# Shaping a nanobody interface against a halobacterial output domain

## The starting interface

The starting design is a 118-residue nanobody that lies across a helix and an adjacent strand of its target, a halobacterial output domain-containing protein from *Natronoarchaeum*. All structures here are predictions, and each outcome rests on a computed assessment of the interface rather than on a measurement.

Target sequence: MDGTHSSAARATSADESPSAGPRSYDVPDGESPSRTVVTAVADALDVDPLSLPPLYDAIDPDALDAFLDSIEGSDHRLTFSYAGVSVEFDGASRLWISRA

Starting nanobody: QVQLVESGGGLVQAGGSLRLSCVVSGSIDSRLVLGWYRQAPGKQRELVAAIFPNAPFFYVDSVKGRFTISKDNAKKTVYLQMNSLKPEDTADYFCNLMQRRHRPENVWGQGTQVTVSS

A model of the two together, with the target as the first chain:
Amino acid sequence: MDGTHSSAARATSADESPSAGPRSYDVPDGESPSRTVVTAVADALDVDPLSLPPLYDAIDPDALDAFLDSIEGSDHRLTFSYAGVSVEFDGASRLWISRA
Amino acid sequence: QVQLVESGGGLVQAGGSLRLSCVVSGSIDSRLVLGWYRQAPGKQRELVAAIFPNAPFFYVDSVKGRFTISKDNAKKTVYLQMNSLKPEDTADYFCNLMQRRHRPENVWGQGTQVTVSS
Repeated sequence: MDGTHSSAARATSADESPSAGPRSYDVPDGESPSRTVVTAVADALDVDPLSLPPLYDAIDPDALDAFLDSIEGSDHRLTFSYAGVSVEFDGASRLWISRA
Repeated sequence: QVQLVESGGGLVQAGGSLRLSCVVSGSIDSRLVLGWYRQAPGKQRELVAAIFPNAPFFYVDSVKGRFTISKDNAKKTVYLQMNSLKPEDTADYFCNLMQRRHRPENVWGQGTQVTVSS
């Protein structure tokens, strides 16, 4: 079994926004939202994902994934702080990262 | 077996307050998300607020600043403090317990009625 999709998440707002402005990321099909949070925050901060604190310190990853799955298709937003940034989910498939 | 029992509903005038309680009995995974939902007559059940194991909170926009979700782990109780109530808050209120993403178990209570008169 190979792990051919190990790339970090990419920002979807490629315009020349200020580094303090929000960046949006899509959760790839087949990837858990909690994993996308870690890769997206690492990308937004321009750091190695392994250098980030554990996501569990900010939010339980399994609980996050279960909650987002339960609200899929509704117009709900979840916001929390992680690694010094604000993370906001707009549904289960898109998240925004901004400096707190 | 996990059971959820809601209480604290009633009739209240607009601008008033109520505190709902959800007592969780049985053996539960401490990593569960507990939430409050409501269902108005003729409408689908909608999420109102949720509390995560490490205390991030979620609220729908219509209740932000008016409702507060909290928990008391020693009493296995989740609360919903509802302030500045409006007639559009009239609904049956249910608490909900979720477990794992891949095998979610939605455990529901029987509900408690909140009626807000103008």

Numbering runs sequentially along each chain, without an antibody scheme. The binder's CDR2 loop supplies much of the contact, with Ala50, Phe52 and Phe58 gathered around target Phe67. CDR1 meets the acidic Asp60 and Asp62 of the target, while CDR3 rests on the helix. Each step mutates the binder and is compared with the parent sequence, the best design up to that point.

## CDR2 and the acidic patch

The first step changes arginine 31 to tyrosine, phenylalanine 52 to tyrosine, proline 56 to aspartate and phenylalanine 58 to leucine. Arg31 forms a salt bridge with target Asp62, Pro56 touches target Ile59, and both phenylalanines contact target Phe67 and Leu78. The variant ranks lower, with no reliable placement on the target. Polar groups on a hydrophobic surface may contribute, but the four mutations cannot be separated.

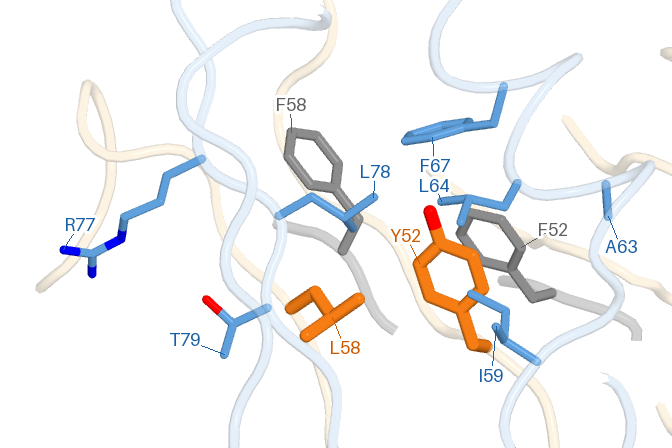
Phenylalanine 58 to leucine and phenylalanine 52 to tyrosine near target Ile59, Phe67 and Leu78, with old side chains gray, new ones orange and target residues blue. Only one of the repeated predictions is pictured each time, with dashes for its possible hydrogen bonds; some don't hold up in repeat predictions, and the text doesn't count them.

Next, phenylalanine 52 to tyrosine is tried alone, altering the ring that sits among target Ile59, Ala63, Phe67 and Leu78. The predicted effect is negative, and the binding mode becomes uncertain. The added hydroxyl probably finds neither room nor a hydrogen-bond partner in this nonpolar pocket.

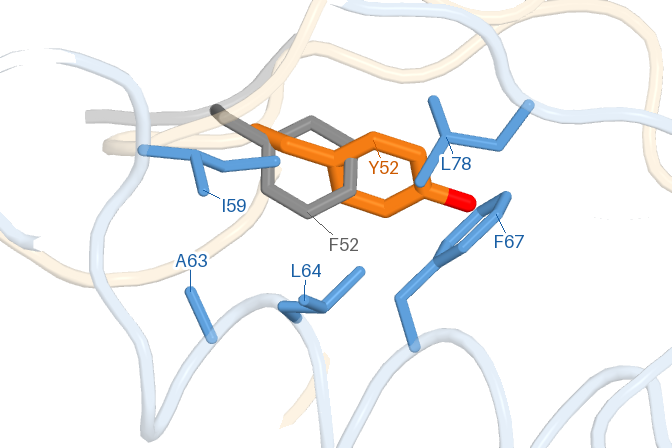
Phenylalanine 52 to tyrosine, overlaid on the parent's pose, with target Ile59, Ala63, Phe67 and Leu78.

Alanine 50 to proline is paired with phenylalanine 58 to isoleucine. Both original residues touch target Phe67. The modelled interface deteriorates, leaving no dependable pose. Proline may distort the binder's strand, although isoleucine could equally be responsible.

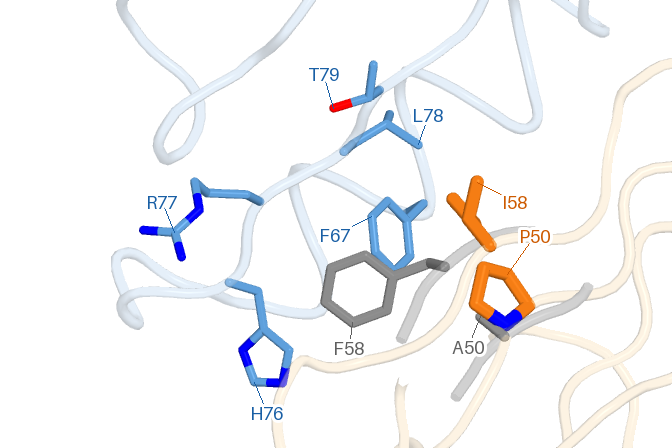
Phenylalanine 58 to isoleucine and alanine 50 to proline beside target Phe67 and Leu78.

Arginine 31 to serine replaces the side chain that touches target Asp60 and pairs with Asp62. This variant ranks higher and becomes the parent sequence. Ser31 keeps the Asp60 contact and hydrogen-bonds to target Tyr56. A compact polar group apparently serves better here than a long, flexible one, even at the cost of a salt bridge.

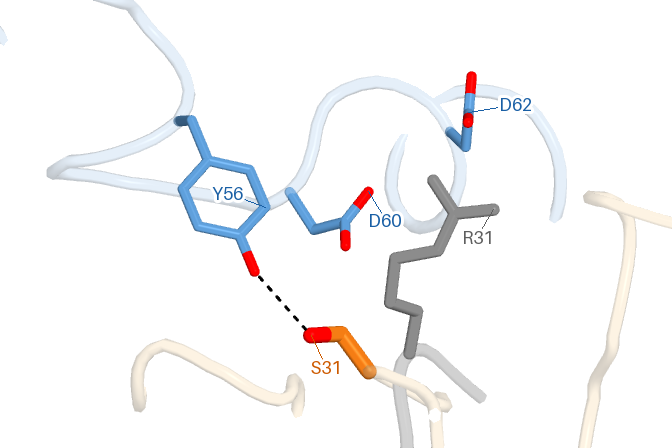
Arginine 31 to serine with target Tyr56, Asp60 and Asp62.

The following step combines asparagine 54 to aspartate with arginine 100 to glutamate. Asn54 hydrogen-bonds to the backbone of target Tyr56, whereas Arg100 has no steady partner. The predicted effect is negative, and the complex cannot be modelled with confidence. Both mutations make the binder more negatively charged, which plausibly suits this aspartate-rich surface poorly.

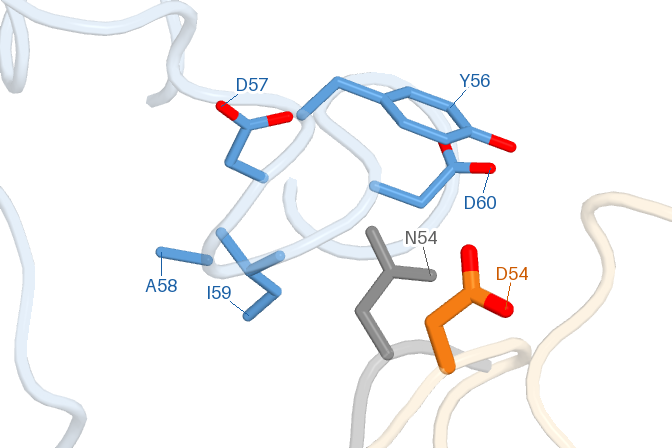
Asparagine 54 to aspartate near target Tyr56, Asp57 and Asp60.

## Target Phe67 and the neighbouring strand

Four mutations now enter together: leucine 32 to tyrosine, phenylalanine 58 to valine, methionine 98 to leucine and glutamine 99 to valine. Phe58 spans target Phe67 and His76 through Leu78, Met98 touches Phe67, and the other two lack stable contacts. The modelled interface improves, and all four are carried forward. Val58 retains target Phe67 and Leu78, Leu98 covers Ala66, Phe67 and Ser70, Tyr32 grazes Ala63, and Val99 stays clear. New contacts from binder Ser31, Val33 and Leu47 suggest closer seating, though no single mutation can be credited.

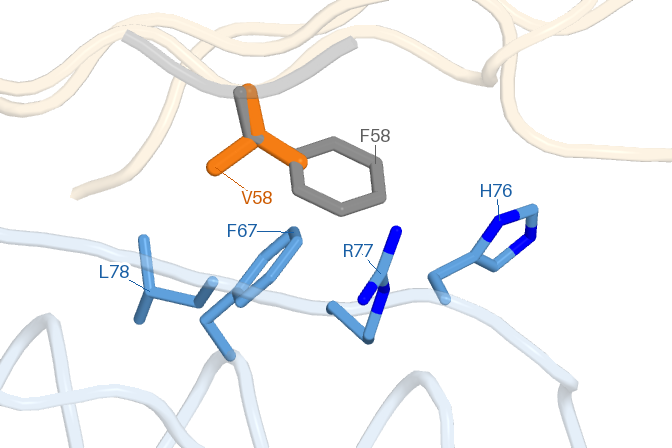
Phenylalanine 58 to valine with target Phe67, His76, Arg77 and Leu78.

Phenylalanine 52 to glutamate comes with proline 53 to isoleucine. Phe52 fills its pocket, now including target Leu64, and Pro53 rests on target Asp60. The variant ranks far lower and has no credible docked arrangement. Burying a charge is probably costly, and losing proline may also loosen the loop.

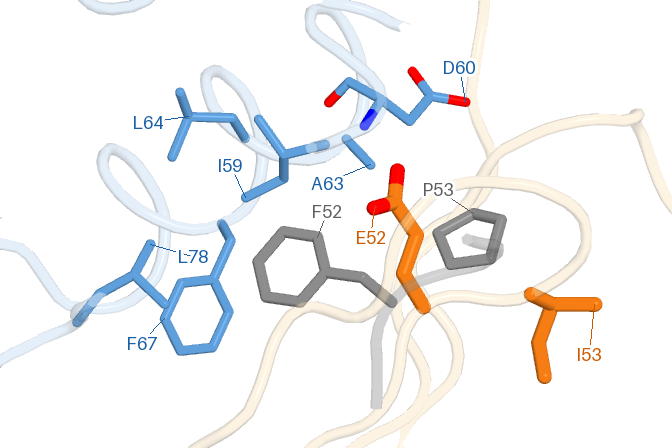
Phenylalanine 52 to glutamate and proline 53 to isoleucine, overlaid on the parent's pose, with target Ile59, Asp60 and Phe67.

Phenylalanine 57 to threonine alters a residue with no consistent target contact. The predicted effect is positive, so the mutation is kept. Thr57 only brushes target Arg77, Leu78 and Thr79, contacts too faint to explain the gain. Threonine's preference for extended backbone conformations may help.

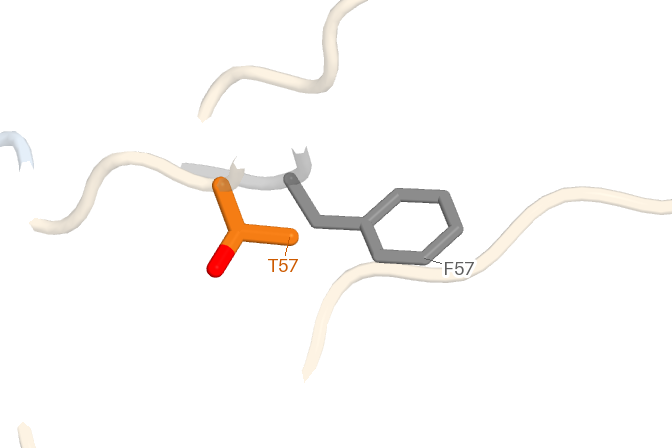
Phenylalanine 57 to threonine, with no target residue near enough to be drawn.

The next step introduces phenylalanine 52 to asparagine and valine 58 to aspartate, at positions that share target Phe67 and Leu78. The modelled interface deteriorates sharply, and the binder's position is unresolved. Both replacements are polar, so the likely cause is lost hydrophobic packing.

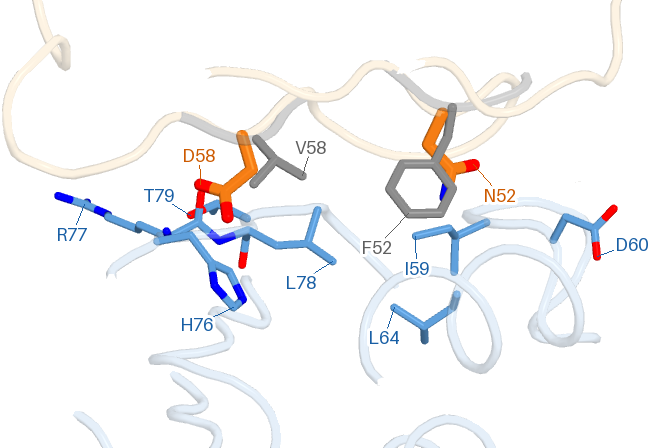
Phenylalanine 52 to asparagine and valine 58 to aspartate, overlaid on the parent's pose, with target Ile59, Leu64 and Leu78.

Serine 31 to aspartate, phenylalanine 52 to tyrosine, proline 56 to threonine and threonine 57 to asparagine follow together. Ser31 now hydrogen-bonds to target Asp60, Phe52 occupies its pocket, Pro56 contacts target Ile59 and Phe80, and Thr57 skims the strand. The predicted effect is strongly negative, with no trustworthy pose. Tyr52 is already unfavourable alone, and Asp31 may add repulsion from target Asp60.

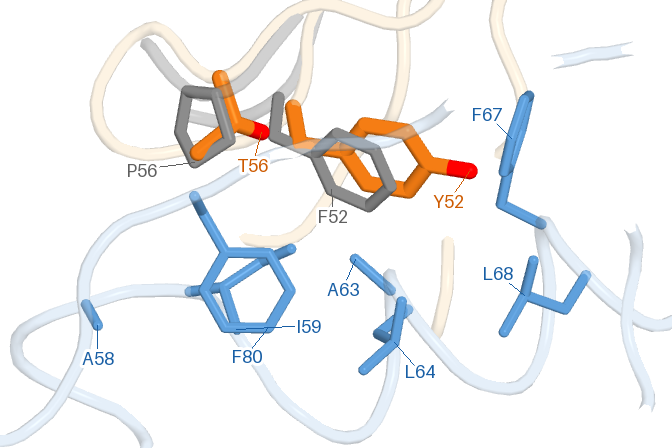
Phenylalanine 52 to tyrosine and proline 56 to threonine, overlaid on the parent's pose, with target Ile59, Phe67 and Phe80.

Valine 58 to alanine accompanies asparagine 106 to histidine. Val58 touches target Phe67, His76 and Leu78, while Asn106 makes no lasting contact. The pair ranks higher and enters the parent sequence. Ala58 still reaches target Phe67 and Leu78, and His106 grazes target Ser70. Backbone hydrogen bonds appear from binder Thr57 to target Thr79 and from binder Asp61 to target Asp75. The smaller side chain may let the backbones approach, although its effect is not isolated.

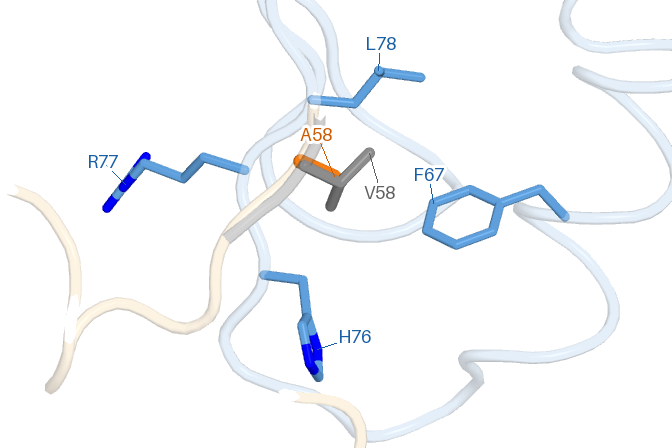
Valine 58 to alanine beside target Phe67, His76 and Leu78.

## CDR2 and its flanking loops

One step changes serine 31 to tyrosine, alanine 50 to tyrosine, proline 56 to isoleucine and alanine 58 to leucine. Ser31 bonds to target Asp60, both alanines touch target Phe67, and Pro56 lies on target Ile59 and Phe80. The variant ranks much lower. Tyr50 and Leu58 still meet Phe67, but Tyr31 loses steady contact, Ile56 gives up Phe80, and binder Phe52 leaves target Leu64. Added bulk probably displaces the binder, despite new helix contacts from its Tyr32.

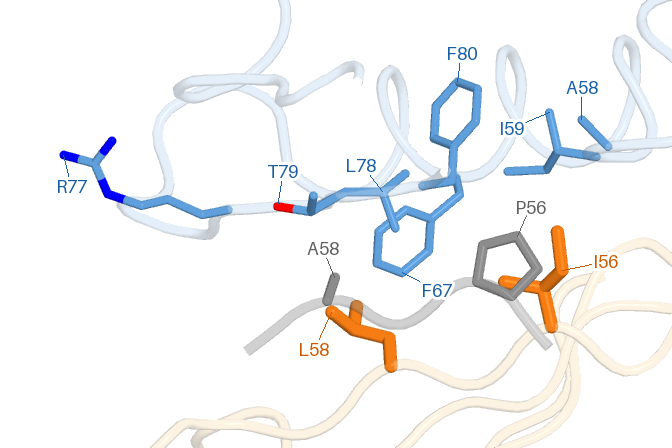
Proline 56 to isoleucine and alanine 58 to leucine with target Ile59, Phe67, Leu78 and Phe80.

Another combines aspartate 29 to serine, proline 56 to threonine, alanine 58 to valine and histidine 106 to glutamine. Pro56 and Ala58 cover the target's hydrophobic patch, His106 skims target Ser70, and Asp29 has no regular partner. The modelled interface deteriorates markedly. Thr56 trades its packing for a hydrogen bond to the backbone of target Ala58, and the bond between binder Thr57 and target Thr79 disappears. Contacts at the other three mutated positions are unchanged, though Val58 may hold the strands apart.

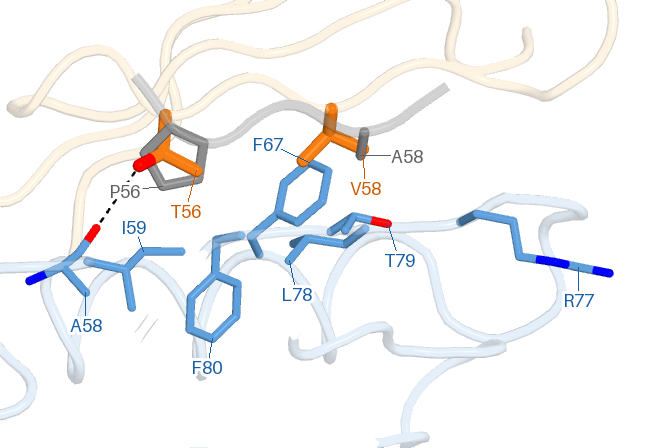
Proline 56 to threonine and alanine 58 to valine near target Ala58, Ile59, Leu78 and Thr79.

In CDR3, leucine 98 to valine shortens a side chain resting on target Ala66 and Phe67. The predicted effect is negative. Val98 touches target Ala66 and Ser70 but misses Phe67. Methionine and leucine both reach that ring, suggesting that length matters here.

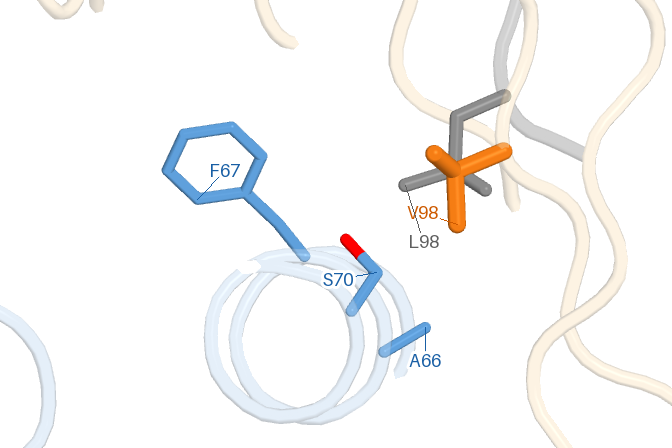
Leucine 98 to valine with target Ala66, Phe67 and Ser70.

## The CDR2 turn and strand

Asparagine 54 to leucine is tried with alanine 55 to glycine. Asn54 by now leans on target Ala58, and Ala55 has no steady contact. The modelled interface improves, and both mutations are retained. Leu54 touches the same alanine and Gly55 remains free, so the contacts do not explain the change. Leucine may better match that methyl group, or glycine may ease the turn.

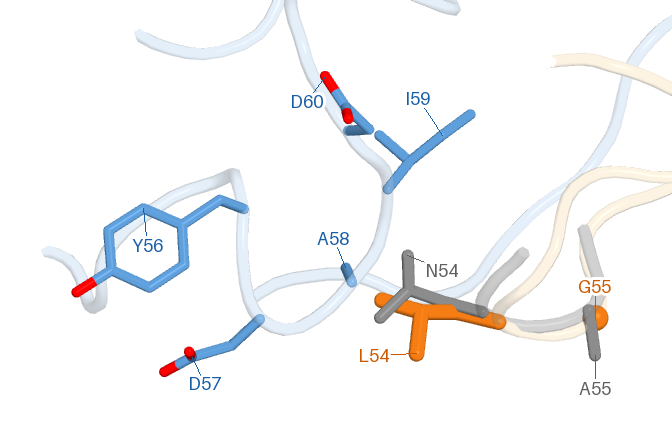
Asparagine 54 to leucine and alanine 55 to glycine near target Asp57, Ala58 and Ile59.

Alanine 58 to isoleucine enlarges the binder residue facing target Phe67 and Leu78. This variant ranks far lower. Ile58 keeps both partners, but the backbone bond to target Thr79 is lost, along with the contacts of binder Leu47 with target His76 and binder Val60 with target Asp75. The larger side chain seems to act as a wedge, consistent with the earlier gains as this position shrinks.

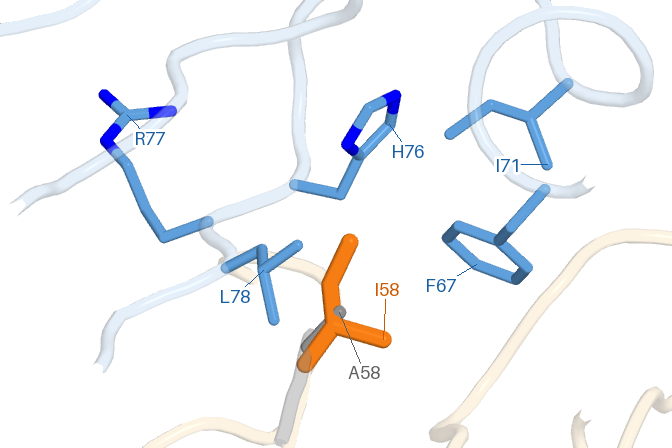
Alanine 58 to isoleucine among target Phe67, Ile71, His76 and Leu78.

Proline 56 to serine removes the ring lying against target Ile59 and Phe80. The predicted effect is large and negative. Ser56 makes only glancing contacts, and binder Leu54 separates from target Ala58. Proline probably supplies both a nonpolar surface and a fixed loop shape.

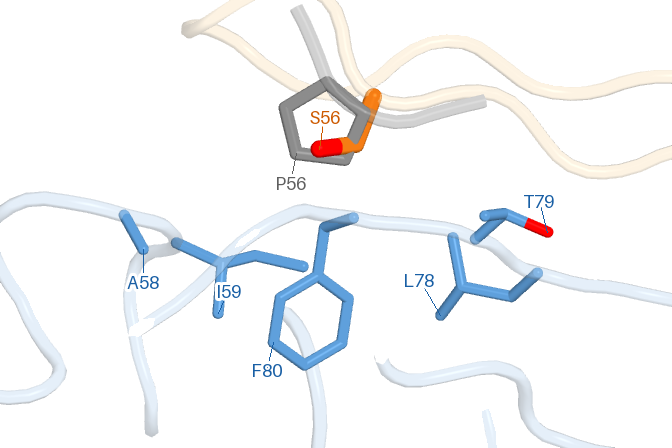
Proline 56 to serine with target Ala58, Ile59 and Phe80.

Serine 31 to asparagine and proline 56 to lysine alter the hydrogen-bond partner of target Asp60 and the ring on target Ile59 and Phe80. The modelled interface deteriorates substantially. Asn31 finds no stable contact, and binder Asp61 loses its backbone bond to target Asp75. Lys56 keeps proline's partners, hinting that contact alone is insufficient, though either mutation could be responsible.

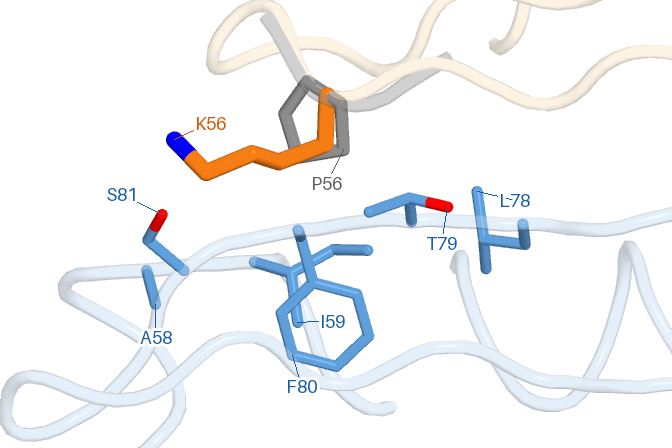
Proline 56 to lysine beside target Ile59, Leu78 and Phe80.

Threonine 57 to tyrosine changes the residue whose backbone pairs with target Thr79. The variant ranks lower. That hydrogen bond survives, so the contacts offer no explanation, but threonine now outranks both aromatic residues seen here.

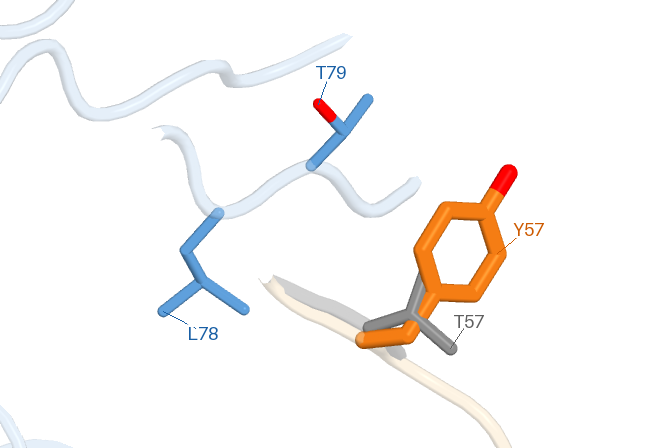
Threonine 57 to tyrosine with target Leu78 and Thr79.

## The interface as a whole

The best design is the one produced by asparagine 54 to leucine and alanine 55 to glycine. It also carries Ser31, Tyr32, Thr57, Ala58, Leu98, Val99 and His106. It ranks far higher than the start, and its interface is predicted with confidence.

Final nanobody: QVQLVESGGGLVQAGGSLRLSCVVSGSIDSSYVLGWYRQAPGKQRELVAAIFPLGPTAYVDSVKGRFTISKDNAKKTVYLQMNSLKPEDTADYFCNLLVRRHRPEHVWGQGTQVTVSS

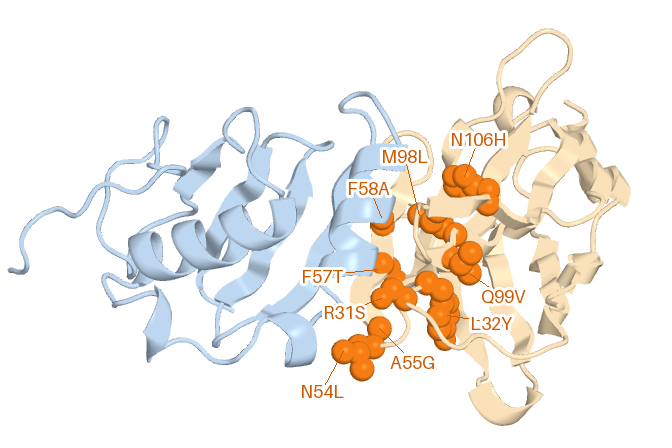
The final complex, with the target pale blue, the binder pale orange and side chains that differ from the start as orange spheres.

The predictions favour a closely fitted hydrophobic face around target Phe67. On the binder, this means phenylalanine at 52 in the pocket of target Ile59, Ala63, Leu64, Phe67 and Leu78, proline at 56 against target Ile59 and Phe80, and leucine at 98 reaching Phe67 across the helix. Binder Val33, Leu47 and Ala50 complete the surround.

Alanine is preferred at binder position 58, apparently leaving room for binder Thr57, Tyr59 and Asp61 to form backbone hydrogen bonds with target Thr79, Arg77 and Asp75, respectively. At the rim, the models favour a small serine at 31 beside target Asp60, and leucine with glycine in the turn at 54 and 55.

They disfavour polar groups at binder position 52, bulk at 58, loss of proline at 56, an aromatic ring at 57 and a shorter side chain at 98. Added negative charge near the target's aspartates also looks unpromising, although that evidence comes only from combined mutations.